The starting design is a 122-residue nanobody that sits against a YchJ family protein from the Alteromonas/Salinimonas group, with CDR3 lying between the target's helices and strands. All structures and binding outcomes here are computed predictions, and none has been measured.

Target sequence: MRCYCCSSLLYADCCEPIVDKHEAASTAEALMRSRFTAYCLQKYQYIVDTYSADERAGLIAEDIAKSAADTRWFALNINETNTAAQTVEFSAFFFEKNKTGKLHETSEFVLENNQWRYRSGTIHNDSGMMKIGRNDPCPCLSNKKFKQCCAQTK

Starting design: QVQLQESGGGSVQPGGSLTLSCAASGYTSFIDVMGWFRQAPGKENEGVAAISTDDGSTTYADSVKGRFTISRDNAKDTVYLRMNSLKPEDTAIYYCASRIKYILNAPPETYWGQGTQVTVSS

This is the structural model for those sequences.
Amino acid sequence: MRCYCCSSLLYADCCEPIVDKHEAASTAEALMRSRFTAYCLQKYQYIVDTYSADERAGLIAEDIAKSAADTRWFALNINETNTAAQTVEFSAFFFEKNKTGKLHETSEFVLENNQWRYRSGTIHNDSGMMKIGRNDPCPCLSNKKFKQCCAQTK
Amino acid sequence: QVQLQESGGGSVQPGGSLTLSCAASGYTSFIDVMGWFRQAPGKENEGVAAISTDDGSTTYADSVKGRFTISRDNAKDTVYLRMNSLKPEDTAIYYCASRIKYILNAPPETYWGQGTQVTVSS
């Protein structure tokens, strides 16, 4: 099956080894993709475990699950990576009730014991509820119209 | 990165009315609750009124029920607190607050305005 993170790879060749088989992400981008996949799969302990140590304190998976209960993430676009700054800029798309939204964030990552961890992020002001035209290309980069792709999975 | 701007405070006599407003700007799309708190000198913050941005449901402190009304202008990300039948004990600094829900990489956070003074005295 196609990976949840909307890479051109199959799930088994992309996020599955990292999320389910505990292999280390090779880059900050790979960690970001794996965290998005974990949100899609509701694997919230993985989210807690992949925060940097200084940001992990006080987080529990149950709180993340409760807050995310009405949100379903369905597409991820990596806008830019900056290896020197250890940042990934992305747009993540979600359904909430009958509405569609976008989170546009530049996230900072760090290496701890040679493993990538999420540290913090800056949310861009174009984030929010949005409309996607039924005949627009699907944000998941499948090359299908939205109505024939992610719109049906609502 | 939510900024909140309160206005409408001032002085009135007992029994008078005031309407406070709070305009939200910046990252406003994930605000799930907006509301008002107040703090009288030497006292703790007290929740006054809140409104859900999702379904418009409202809550009020017992001390203000029937006298205060919270409302929201969805188009302008602005909430209002209409205060009727004001009493000296309503004298306080009133703070607008907004909460953003947990999204992908961040826990819920509450943002506060600078506050606006309401004084009720004869």

Numbering is sequential along each chain, and residues are the nanobody's unless marked as the target's. In CDR3, Leu104 sits among target Phe36, Tyr39, Trp73, Phe90 and Leu103, while Asn105 hydrogen-bonds to target Arg35 and Lys101 forms a salt bridge with target Glu96. CDR1 rests Tyr27 on target Ile123 and Phe30 on target Phe94, and Asp54 in CDR2 pairs with target Lys97. Each step edits the parent sequence, meaning the best design so far.

Step 1 is F30L+Y102F+N105M, a variant predicted to bind less tightly than the parent sequence. It has no reliable pose, so only the old contacts can be read. Leucine removes the ring that meets target Phe94, phenylalanine drops a hydroxyl from the residue lying against target Ile64 and Ser67, and methionine lacks the amide that bonds to target Arg35. Any of these could contribute.

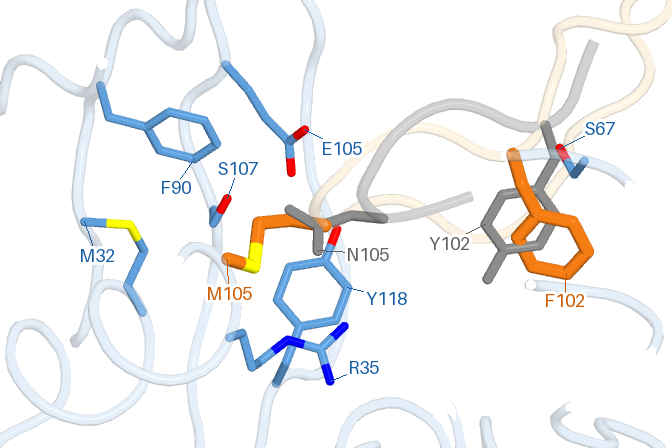
N105M and Y102F near target Arg35, Ser67 and Tyr118, with old side chains in gray, new ones in orange and target residues in blue. These views use one predicted model apiece and draw its polar contacts as dashes; the discussion ignores those that don't recur across predictions.

Following Y102H+I103A+L104H in step 2, the nanobody is expected to bind less tightly. Again it cannot be placed with confidence. Alanine shortens the side chain that touches target Leu103 and Ile123, and histidine puts a polar ring where Leu104 meets the aromatic pocket. Lost hydrophobic packing is a plausible cause, though the edits cannot be separated.

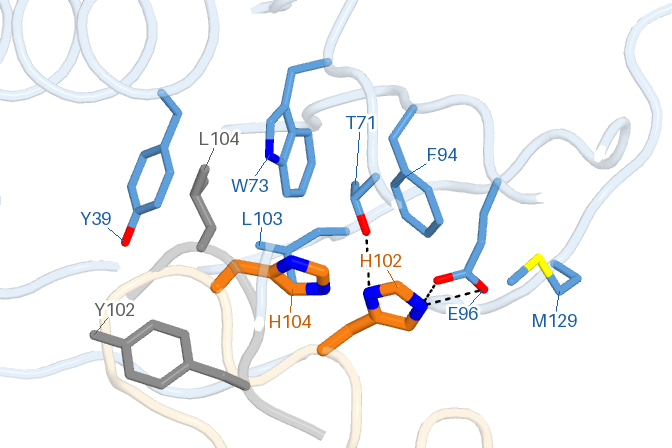
L104H and Y102H with target Tyr39, Trp73, Phe94 and Leu103.

Once S29D is in the sequence at step 3, predicted affinity is higher. Ser29 in CDR1 touches only target Gly128, whereas aspartate also reaches target Met129 and hydrogen-bonds to its backbone. A carboxylate is a good partner for an exposed backbone NH, which probably secures CDR1 to this loop. S29D is carried forward.

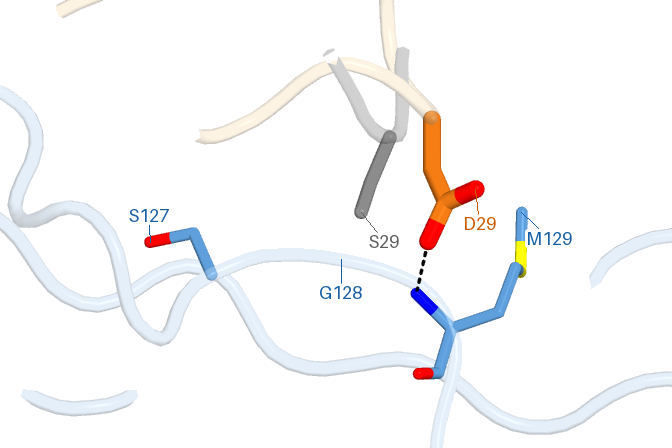
S29D beside target Ser127, Gly128 and Met129.

With G26L+D29N+D54A in step 4, modelled binding comes out weaker than for the parent sequence. Leu26 finds no lasting contact, Asn29 stays against target Met129 but loses the backbone bond, and Ala54 gives up the salt bridge to target Lys97. New hydrogen bonds from Tyr27 to the backbone of target Ile123 and from Asn105 to target Ser107 apparently do not compensate.

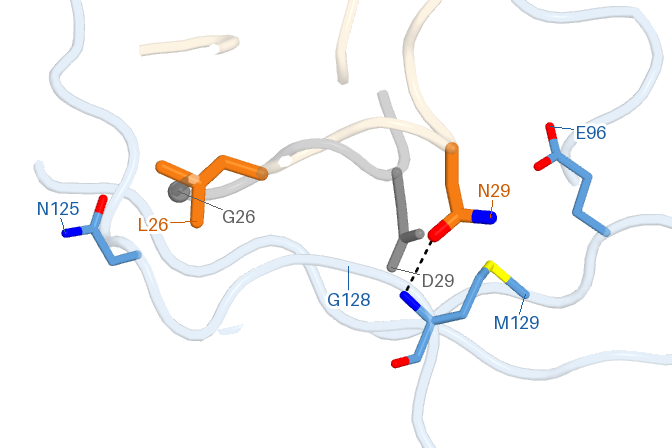
D29N and G26L with target Asn125, Gly128 and Met129.

Step 5 is A106R, which taken alone is predicted to bind about as tightly as the parent sequence. Ala106 in CDR3 only grazes the target. Arginine lies against target Glu105 and Ile123 and bonds to the backbone of target Gly121, but the backbone of Tyr102 loses its bond to target Ser67. Gain and loss may cancel, and the parent sequence stays.

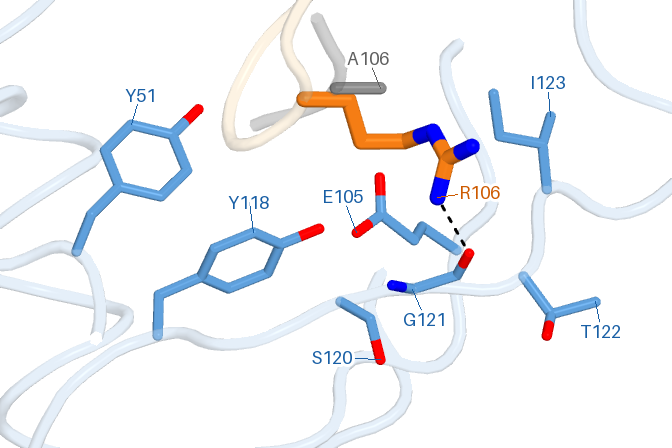
A106R among target Glu105, Gly121 and Ile123.

Following L104F in step 6, the model has the nanobody binding less tightly. Phenylalanine keeps leucine's pocket neighbours and adds target Met32, but its backbone no longer bonds to target Tyr39, and Asn105 loses touch with target Met32. The larger, rigid ring may keep the loop from seating as well.

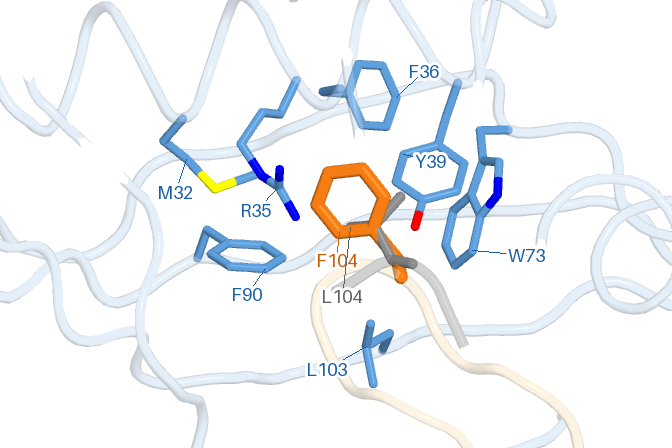
L104F among target Met32, Phe36, Tyr39, Trp73 and Phe90.

Once step 7 introduces Y102R, computed affinity is higher. Tyr102 lies on target Leu59, Ile64 and Ser67, with a bond from its backbone to that serine. Arginine gives up this bond but still rests on target Ile64 and Ser67 and now hydrogen-bonds to target Tyr51. Its aliphatic stem and polar tip seem to suit this mixed surface. Nearby packing shifts too, with Ile103 leaving target Ile123 for target Trp73 and Leu103. Y102R joins the parent sequence.

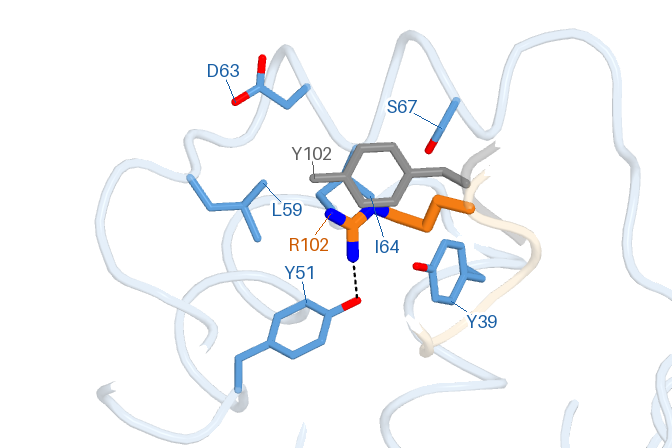
Y102R with target Tyr51, Leu59, Ile64 and Ser67.

With R102F in step 8, predicted binding comes out weaker. The ring contacts target Tyr51, Leu59 and Ile64 but cannot supply arginine's hydrogen bond to that tyrosine. Asn105 gains contacts with target Met32 and Ser107, yet the result suggests that arginine's polar reach is worth more here than aromatic packing.

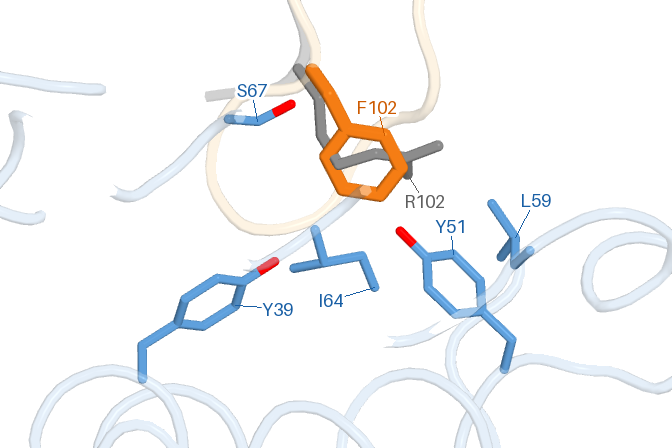
R102F with target Tyr51, Leu59 and Ile64.

Step 9 is S52D+I100T+A106R, and this variant is expected to bind more tightly than the parent sequence. Position 52 in CDR2 and position 100 in CDR3 hold no steady contact before or after. Arg106 trades alanine's backbone bond to target Tyr118 for packing along target Ser120, Gly121 and Ile123. Since A106R alone makes little difference in step 5, the contacts do not settle where the gain comes from. All three edits are carried forward.

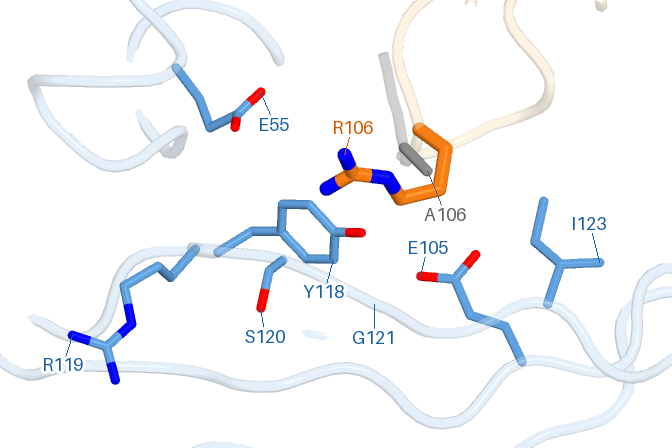
A106R beside target Tyr118, Ser120, Gly121 and Ile123.

Following Y27R in step 10, the nanobody is predicted to hold the target less tightly. Arginine leaves target Ile123 and hydrogen-bonds to both the side chain and backbone of target Asn125. Such bonds on a loop compete with water, and probably repay less than a ring covering a hydrophobic side chain.

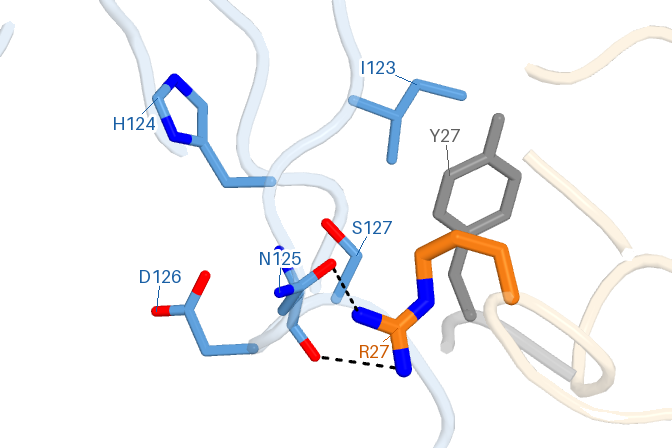
Y27R near target Ile123, His124 and Asn125.

Once I103V is in place at step 11, modelled affinity is essentially unchanged. Valine touches target Trp73 and Leu103 just as isoleucine does, so the extra carbon appears dispensable. The parent sequence keeps Ile103.

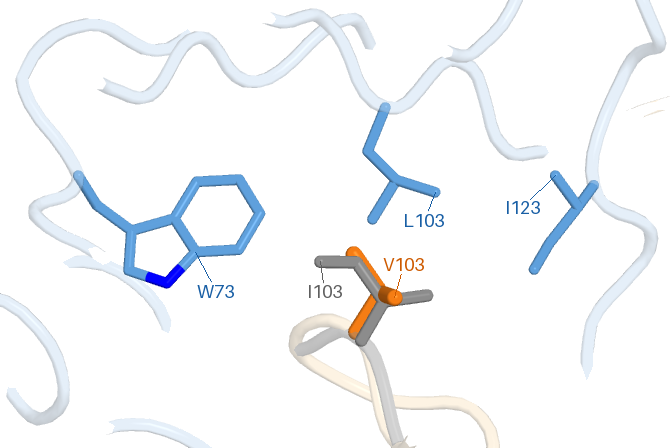
I103V with target Trp73, Leu103 and Ile123.

With R106V in step 12, computed binding comes out about equal to that of the parent sequence. Valine loses target Ser120 but keeps target Gly121 and Ile123, while Phe30 gains contact with target Ile123 and Asn105 with target Glu105. A positive charge seems unnecessary here, though Arg106 stays.

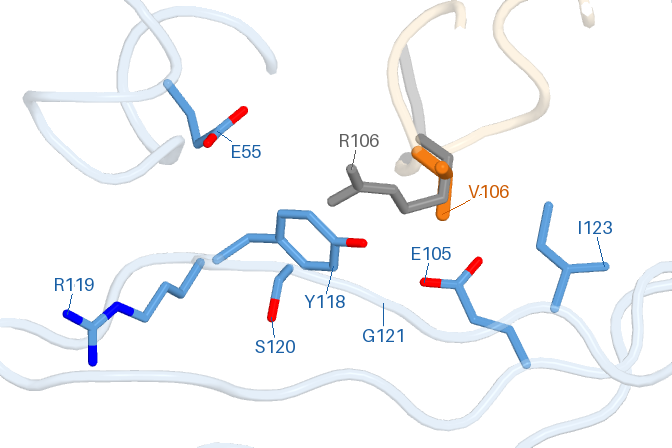
R106V beside target Ser120, Gly121 and Ile123.

Step 13 is G26N+Y27E+F30Y, a variant predicted to bind far less tightly than the parent sequence. No dependable pose emerges for this set of CDR1 edits. Glutamate replaces the ring on target Ile123 with a charge, tyrosine adds a hydroxyl where Phe30 meets target Phe94 and Leu103, and losing Gly26 may restrict the loop. Their separate shares are unknown.

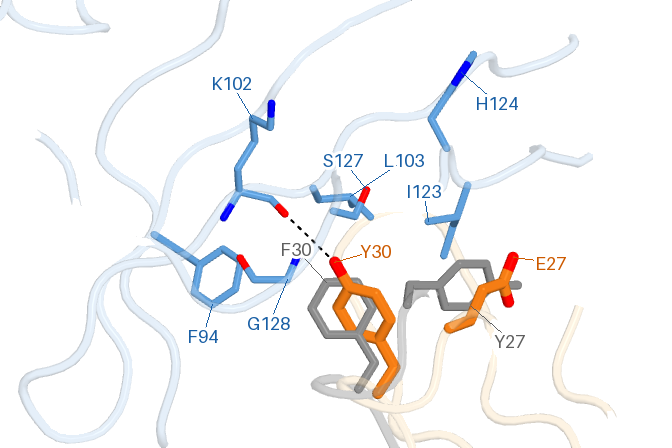
F30Y and Y27E with target Phe94, Leu103 and Ile123.

Following Y27G in step 14, the nanobody is expected to bind less tightly. Glycine has no side chain to cover target Ile123, and Asn105 loses a hydrogen bond to target Glu105, although Arg106 gains one to the backbone of target Gly121. Like Y27R, this points to the value of the tyrosine's packing.

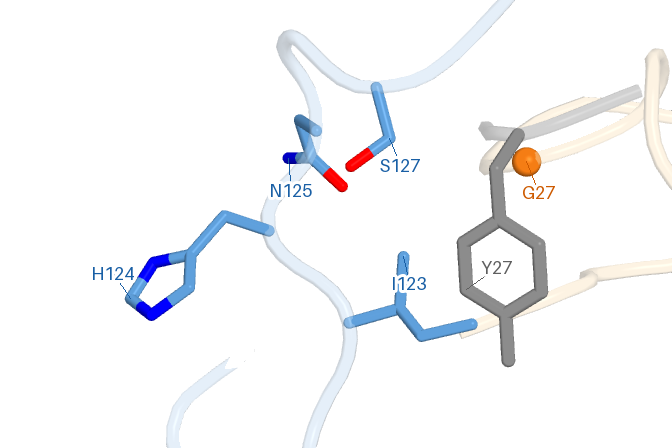
Y27G near target Ile123, Asn125 and Ser127.

Once step 15 brings in R106L, predicted affinity is lower. Leucine keeps target Gly121 and Ile123 and exchanges target Ser120 for target Glu105. Valine is tolerated with similar neighbours, so the contacts do not explain the drop.

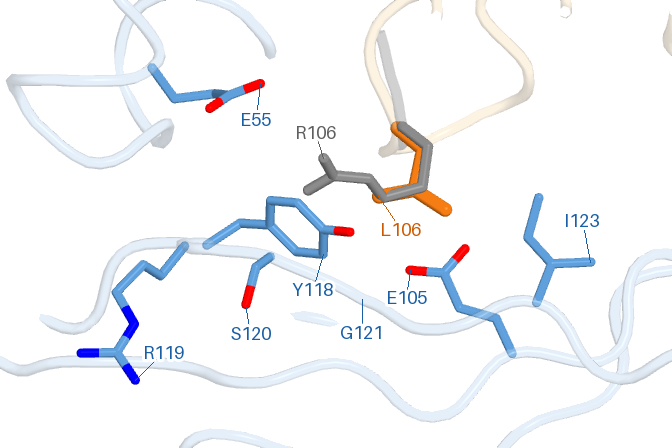
R106L beside target Glu105, Ser120, Gly121 and Ile123.

With I103W in step 16, modelled binding comes out weaker. Tryptophan retains target Trp73 and Leu103 and extends to target Thr71 and Phe94, but Arg102 comes away from target Ser67. The indole may crowd its neighbour at a position where valine is already enough.

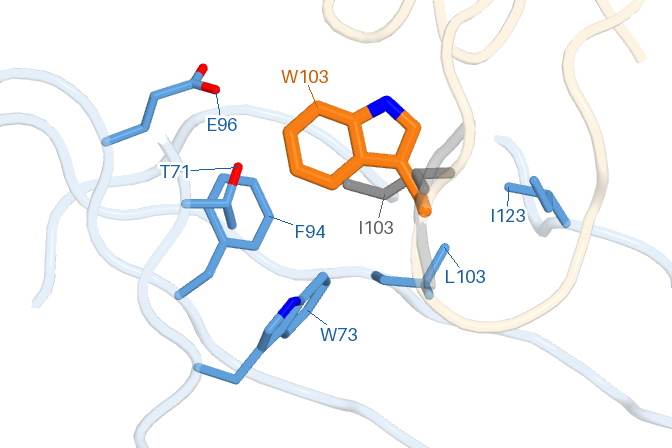
I103W among target Thr71, Trp73, Phe94 and Leu103.

Step 17 is G26P+K101E+L104A, which is predicted to bind far less tightly than the parent sequence. Its placement is uncertain. Glutamate turns the salt bridge with target Glu96 into a likely repulsion, alanine would leave the aromatic pocket largely empty, and proline constrains the start of CDR1. Each could hurt, and none is tested alone.

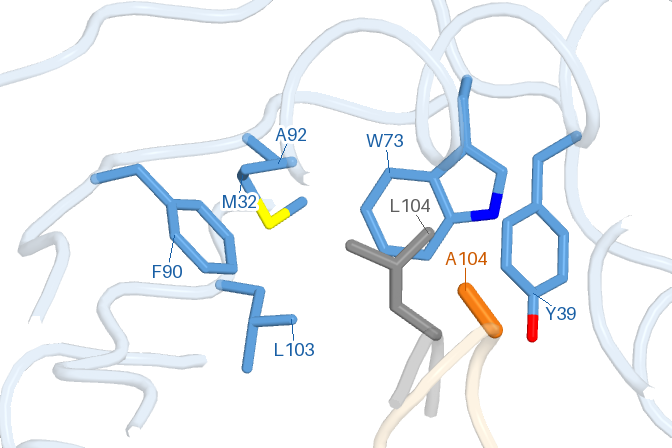
L104A, with the variant laid onto the pose of the parent sequence, among target Tyr39, Trp73, Phe90 and Leu103.

The best design overall comes from step 9 and carries S29D+S52D+I100T+Y102R+A106R. Its predicted binding is far better than that of the starting design, and its interface is modelled with confidence.

Final design: QVQLQESGGGSVQPGGSLTLSCAASGYTDFIDVMGWFRQAPGKENEGVAAIDTDDGSTTYADSVKGRFTISRDNAKDTVYLRMNSLKPEDTAIYYCASRTKRILNRPPETYWGQGTQVTVSS

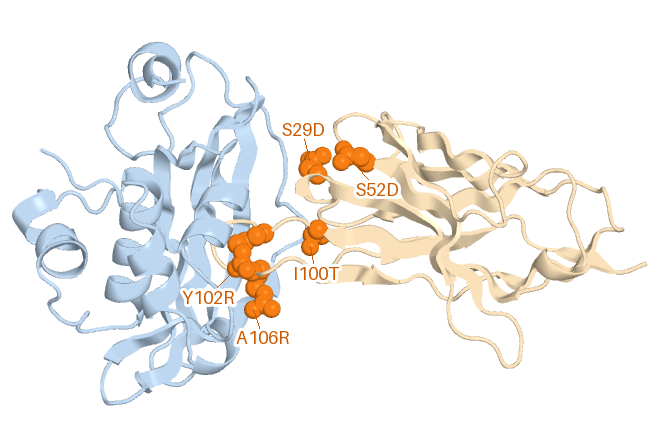
The whole final complex, with the target in pale blue, the nanobody in pale orange and side chains that differ from the start as orange spheres.

The predictions favor a binder centred on CDR3, with leucine at 104 in the pocket of target Tyr39, Trp73, Phe90 and Leu103, and a compact branched residue, isoleucine or valine, at 103. Arginine is preferred at 102, where it lies along a target helix and bonds to target Tyr51. Position 106 accepts arginine or valine but does less well with leucine. In CDR1, the predictions favor tyrosine at 27 over target Ile123 and aspartate at 29 for the backbone of target Met129.

Phe30, the hydrogen-bonding Asn105 and the salt bridges from Asp54 and Lys101 also look worth keeping, though they are changed only alongside other edits. The predictions argue against bulky aromatics at 103 or 104, phenylalanine in place of Arg102, and giving up the ring at 27, even when the replacement brings new contacts.